The target is the DUF7660 domain-containing protein from Flavobacterium magnum.

Target sequence: MDTRIEATKNIRTRQDFIVFLNELLLEYRANGPEWENNNLENFLSALADCAEGIDGFYANTQPQMNAEEASWKIFADILMSARIYE

Starting nanobody (VHH), numbered sequentially along the chain: QVQLVESGGGSVQAGGSLRLSCAASGSISKIRALGWFRQAPGKEREGVAALKRKLGFTYYANSVKGRFTVSLDNAKNTVYLQMNSLKPEDTALYYCAAAEKGTRRGLDPDSYDYWGQGTQVTVSA

Structure prediction before any mutation:
């Protein structure tokens, strides 16, 4: 199973997203040098590209997801993907 | 080496649809992105659609967004371009391309390492 799917599958509320962000920070502290995009410029660039292209990801793995309907889960998916986006 | 073979081109009237296929073979485990490009007579080759093979993200040129859809069948190692609501300005030679390295959005032909021979799409008024 795609670890991005497992990491965000239960994110629904603002509180879920806050918990997710704190966990993401801890991962950066532990493994940040392993991220493809580990400086601010590259990470922001990756966020933009992921946001633009994420409907393709959903079409194949989570077809019920609609990238046009903003949600805490979609924001988390974009953040999680931007770490490894290339 | 990676070989790419396009098929599905042809002639259609404006408003029609075509589906292009690109079968990939050879040392394909390293391919990170697949893209569709086109070149009309007298013009530069331009990116049409791209798909990140592992991550699944898709990107489209503004002129085709909403009308064209790129997809991948991993079992067949075949990338598709579904072209709907075709217009005469879509007339071009269409190429499939593959890249072994990161391409970001994937619409820059200089980011690609392998190219197919092209398939002609002609859209009449």

All structures described here, and all gains and losses in binding, are computational estimates rather than measurements.

## Variant 1

R32Y+F57W, in CDR1 and CDR2, is expected to be a much weaker binder than the starting design, which remains the reference. Binder R32 forms a salt bridge with target E86, while binder F57 nestles among target C50, G53, I54, F57, S81 and Y85. Tyrosine lacks the charge for that bridge, and tryptophan may be too bulky for the pocket. The variant cannot be placed reliably on the target, so both explanations are inferences.

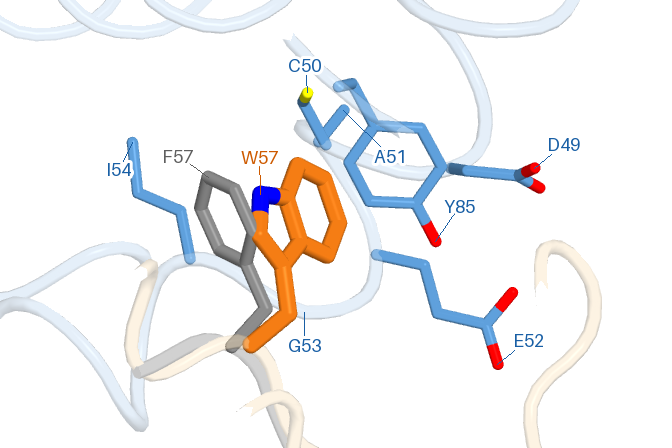
F57W overlaid on the reference pose, with the old side chain gray, the new one orange, and target residues including C50, G53, I54 and Y85 blue. In every panel, a dashed line is a polar contact in that particular model; only those that persist from model to model count as bonds in the text.

## Variant 2

K54R+L55F, both in CDR2, gives a predicted gain and becomes the reference. Binder L55 lies against target I84 and Y85, whereas the phenylalanine meets target I84 and F57, a nonpolar surface that plausibly suits an aromatic ring. Binder position 54 stays positive and peripheral, grazing target I84 instead of R4. Because the mutations arrive together, neither can be credited alone.

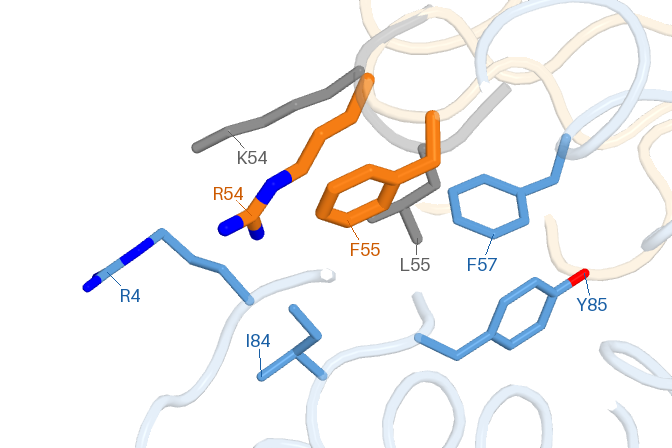
K54R+L55F beside target R4, F57, I84 and Y85.

## Variant 3

The CDR2 pair K52F+G56S is predicted to impair binding severely and is discarded. In the reference, binder K52 only brushes target Y85 and E86, and binder G56 makes a main-chain hydrogen bond with target F57. No dependable pose emerges for the variant. Glycine may permit a backbone shape that serine resists, and phenylalanine removes a positive charge near an acidic residue.

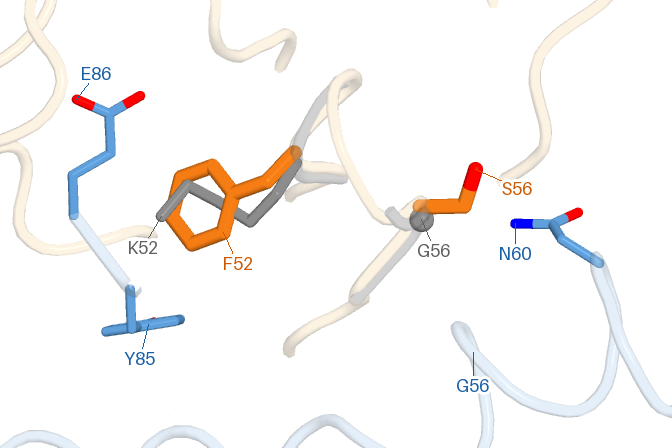
K52F+G56S overlaid on the reference pose, with target G56, N60, Y85 and E86.

## Variant 4

Predicted affinity is much lower for F57E+G102P, in CDR2 and CDR3, so the reference stands. The variant's binding mode is uncertain, but glutamate would put a charge into the largely nonpolar pocket that binder F57 fills, and burying an unpaired charge is usually costly. Binder G102 has only a glancing contact with target E86, although proline could distort the loop around it.

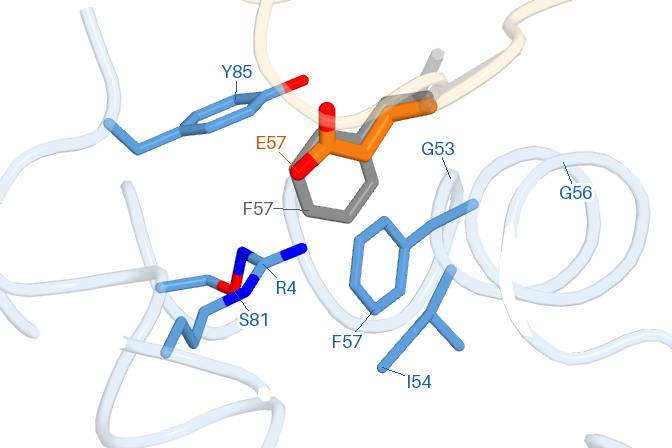
F57E among target G53, I54, F57, S81 and Y85.

## Variant 5

F57N+R105Y, in CDR2 and CDR3, is a far poorer predicted binder and is not kept. Asparagine is small and polar, an unlikely substitute for the ring of binder F57 in its pocket. Tyrosine cannot reproduce the salt bridge between binder R105 and target E52. Either change could account for the result, and the modelled complex is too uncertain to distinguish them.

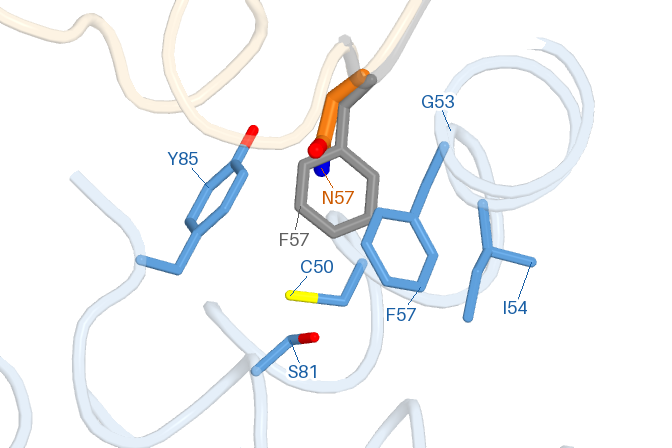
F57N overlaid on the reference pose, with target C50, G53, I54, F57, S81 and Y85.

## Variant 6

A large predicted loss follows T58Q+R105H, in CDR2 and CDR3, leaving the reference unchanged. Binder T58 rests on target G56 and shares a backbone hydrogen bond with target G53. Glutamine is longer and may fit this close approach badly. Histidine, shorter than arginine and mostly neutral, would probably give up the salt bridge to target E52. The new contacts cannot be assigned with confidence.

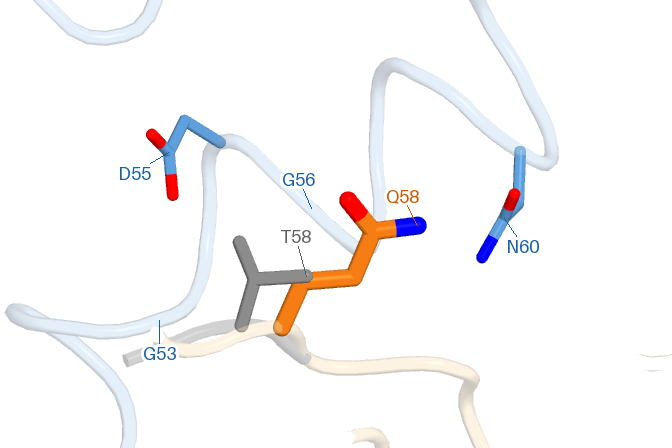
T58Q near target G53, D55, G56 and N60.

## Variant 7

E100Q+G102R, both in CDR3, is predicted to improve binding, and both mutations are carried forward. Where glycine merely skims target E86, binder R102 packs against it, forms a salt bridge with target E36 and hydrogen-bonds to target N37. Binder position 100 has no persistent contact before or after, though removing its negative charge may suit this acidic surface.

Other contacts shift too. Binder K52 gains packing and a hydrogen bond with target Y85, and binder R54 gains a salt bridge with target E86. Binder R104 loses its packing on Y85 and its backbone bond to E86. The new arginine is the more obvious explanation, but it is not tested alone.

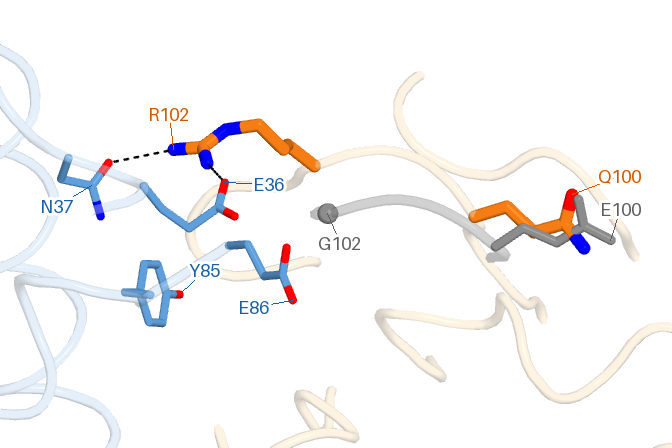
E100Q+G102R with target E36, N37, Y85 and E86.

## Variant 8

F55D+D108T, in CDR2 and CDR3, is expected to be a much weaker binder and is dropped. Binder F55 now contacts target R4, F57 and I84. Aspartate forms a salt bridge with R4 and still touches target F57, but it loses I84 and sits near the like charge of target D2. Neither residue at binder position 108 makes a lasting contact. A reasonable inference is that the new bridge cannot repay the lost packing and added repulsion.

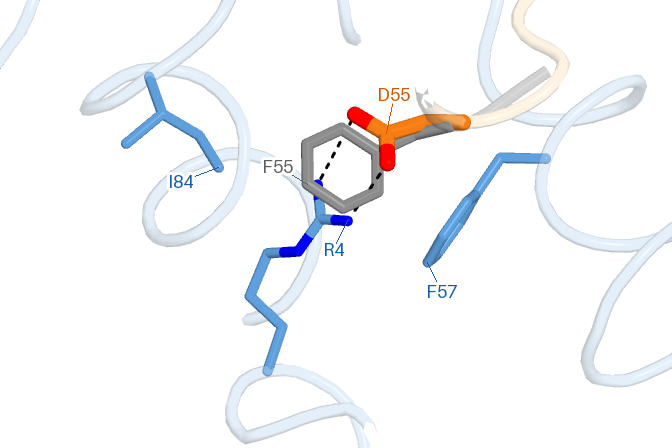
F55D beside target R4, F57 and I84.

## Variant 9

With G56R+R105Y, predicted affinity is far lower, and the reference is retained. Arginine puts a long side chain at binder position 56, where the backbone comes close enough to bond with target F57. Tyrosine again removes the charge that pairs with target E52. The variant has no well-defined placement, so the share of each mutation is unknown.

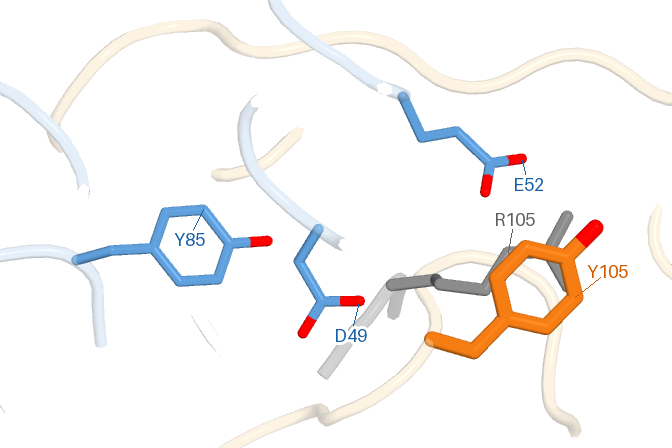
R105Y near target D49, E52 and Y85.

## Variant 10

K52Q+F55K brings a large predicted loss and is set aside. In the reference, binder K52 packs against and hydrogen-bonds to target Y85, while binder F55 covers target R4, F57 and I84. Lysine at 55 would bring a positive charge to a partly nonpolar patch beside an arginine, and glutamine at 52 has less reach than lysine. Without a trustworthy pose, these remain possible causes.

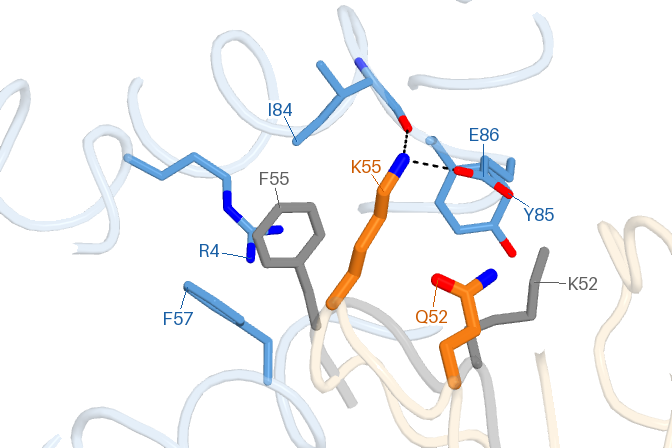
K52Q+F55K with target R4, F57, I84, Y85 and E86.

## Variant 11

F55Y+R104H, in CDR2 and CDR3, is a poorer predicted binder, so the reference holds. Tyrosine keeps the packing against target F57 and I84 but loses target R4. Histidine retains the backbone hydrogen bond to target Y85, yet lacks the arginine's hydrogen bond to target S45 and its packing and salt bridge with target D49. Both positions shed contacts, and either may contribute.

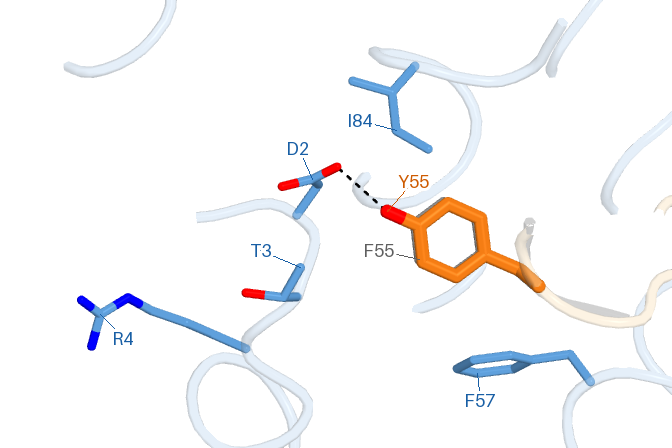
F55Y beside target D2, T3, R4, F57 and I84.

## Variant 12

K52Q+Y59H, within CDR2, is predicted to impair binding greatly and is not adopted. Glutamine preserves the lysine's contacts with target Y85. Binder Y59 lies across target D49, E52, G53 and Y85, hydrogen-bonding to Y85 and the D49 backbone. Histidine bonds to E52 and Y85, but loses the D49 backbone bond and the packing on G53 and Y85, suggesting that the smaller ring fills this site less well.

Elsewhere, binder R54 loses its bridge to target E86 and binder R104 its packing on D49. New bonds from binder R102 and R104 to the E86 backbone apparently do not compensate.

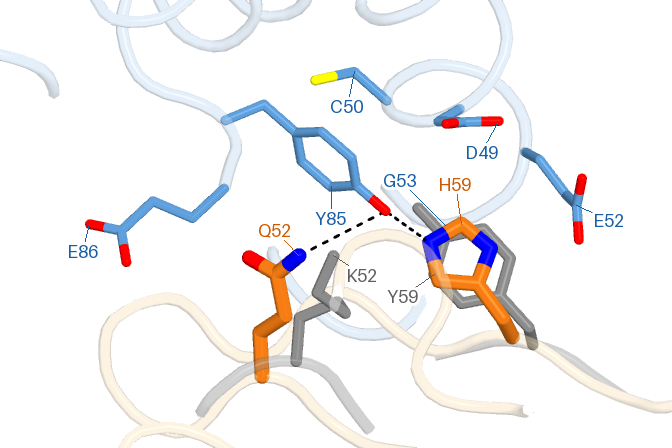
K52Q+Y59H with target D49, E52, G53, Y85 and E86.

## Variant 13

The CDR3 pair T103H+R104K is expected to give a much weaker binder and is rejected. Binder T103 shares a main-chain hydrogen bond with target E86, and binder R104 engages target S45, D49 and Y85. Lysine keeps the charge but offers fewer hydrogen-bonding options than arginine, while histidine may crowd the neighboring backbone. The variant's pose is too doubtful to confirm either idea.

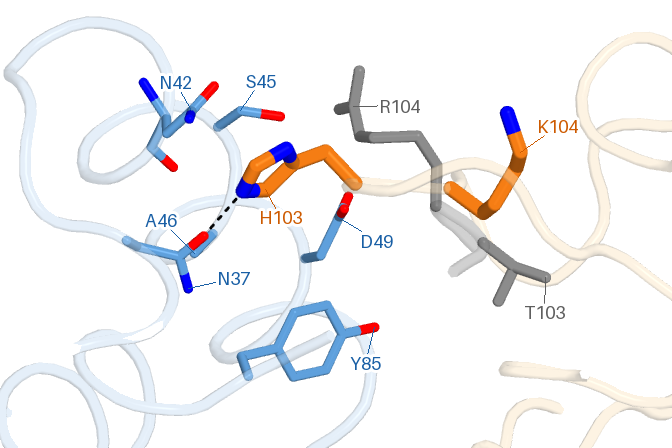
T103H+R104K near target N37, S45, D49 and Y85.

## Variant 14

Predicted affinity is much lower with F55Q+F57L, and the reference stays. Glutamine still touches target R4 and I84 and adds hydrogen bonds to both, but loses target F57. Leucine keeps the pocket contacts with target C50, G53, I54 and Y85 but does not reach target S81. The bridge from binder R102 to target E36 also disappears. Extra polar bonds seem unable to make up for the reduced nonpolar bulk.

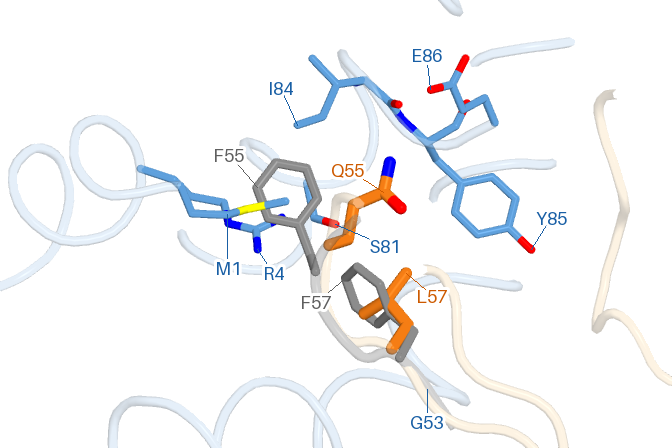
F55Q+F57L with target R4, G53, S81, I84 and Y85.

## Variant 15

Y59E+R102H produces a large predicted loss and goes no further. Glutamate would replace the broad packing of binder Y59 with a negative charge beside target D49 and E52. Histidine is unlikely to match the reach or charge that binder R102 offers target E36, N37 and E86. Both changes appear ill suited to an acidic surface, although no reliable bound arrangement is obtained.

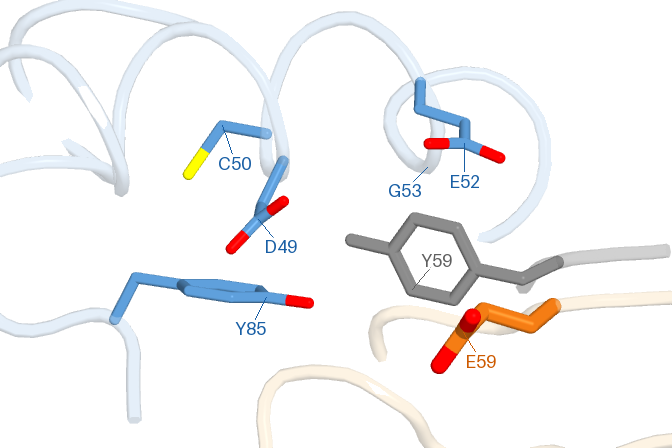
Y59E among target D49, C50, E52, G53 and Y85.

## Variant 16

R32K+F55L is a better predicted binder and becomes the reference. Lysine maintains the arginine's packing and salt bridge with target E86. Leucine, the original residue at binder position 55, keeps target R4 and I84 and trades target F57 for S81. Binder R102 loses its bridge to target E36, which therefore seems dispensable. These modest contact changes do not clearly explain the gain.

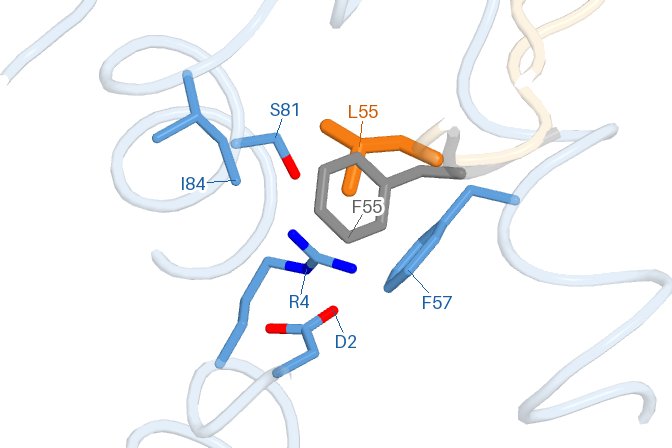
F55L beside target R4, F57, S81 and I84.

## Variant 17

K52R+R105Y is predicted to impair binding sharply, and neither mutation is kept. Arginine preserves the charge of binder K52, but its broader tip may fit poorly against target Y85. The variant's contacts are unresolved. R105Y has now accompanied large predicted losses with three different partners, which points to the importance of the salt bridge with target E52 without isolating it.

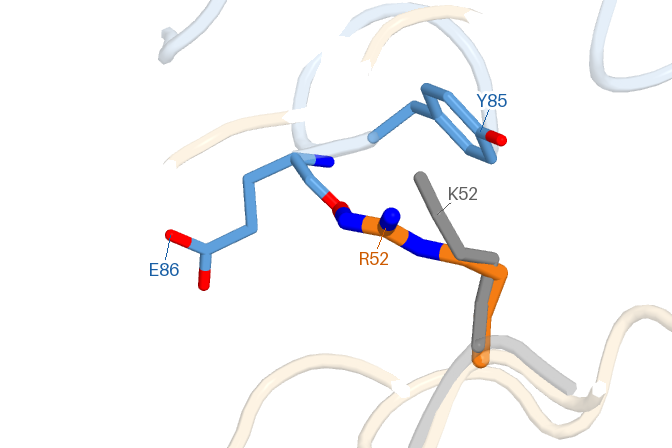
K52R near target Y85 and E86.

## Variant 18

L55E+R105K is expected to be a far weaker binder, so the reference is unchanged. Glutamate contacts target R4 and I84 and forms a salt bridge with R4, but loses target S81. Lysine retains the packing and salt bridge with target E52. Packing also lapses between binder K52 and target Y85, and between binder R104 and target D49. As with aspartate, pairing with R4 may not offset the cost of a charge on this partly nonpolar patch, though R105K could also contribute.

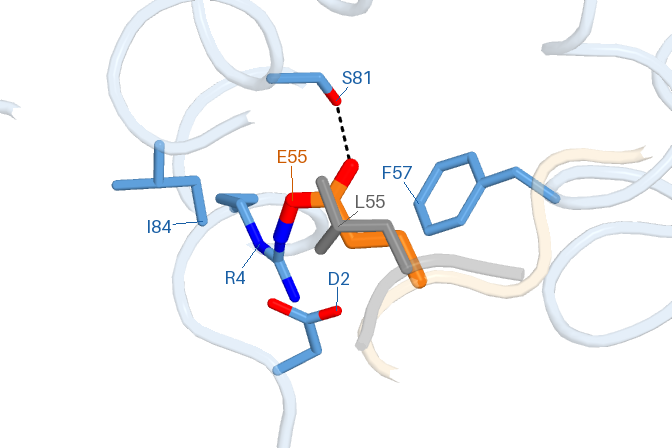
L55E with target D2, R4, F57, S81 and I84.

## The resulting design

The best design is variant 16, which carries R32K+K54R+E100Q+G102R relative to the start and has a much higher predicted affinity. Its interface is modelled with confidence.

Final sequence: QVQLVESGGGSVQAGGSLRLSCAASGSISKIKALGWFRQAPGKEREGVAALKRRLGFTYYANSVKGRFTVSLDNAKNTVYLQMNSLKPEDTALYYCAAAQKRTRRGLDPDSYDYWGQGTQVTVSA

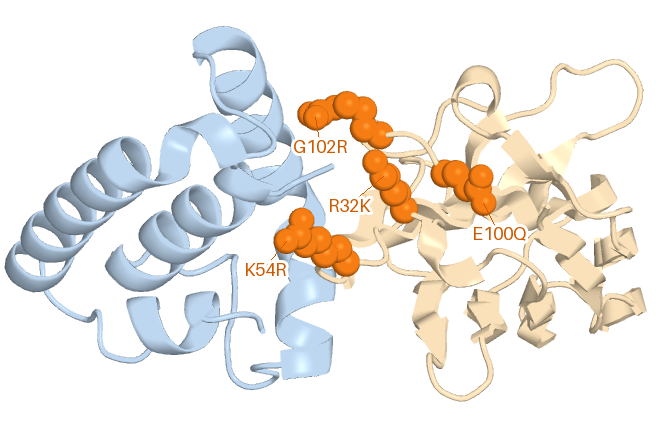
The whole final complex, with the target pale blue, the binder pale orange and the side chains that differ from the start as orange spheres.

The predictions favor a binder that sets nonpolar CDR2 side chains against the target's helices. Binder F57 fills the pocket around target C50, G53, I54 and Y85, and binder Y59 adds packing and hydrogen bonds beside it. Position 55 suits leucine or phenylalanine against target I84. Binder G56 and T58, like T103 in CDR3, supply backbone hydrogen bonds and appear best left as they are.

Around this core, the predictions favor long, positive side chains. Binder K32, R54 and R102 gather around target E86, binder K52 holds target Y85, and binder R104 and R105 pair with target D49 and E52, respectively.

The changes to avoid are charged or strongly polar residues at binder position 55, replacement of the rings at 57 and 59, a side chain at 56, and loss of the CDR3 arginines. Since every mutation is tested with a partner, these preferences are inferred from patterns across the variants.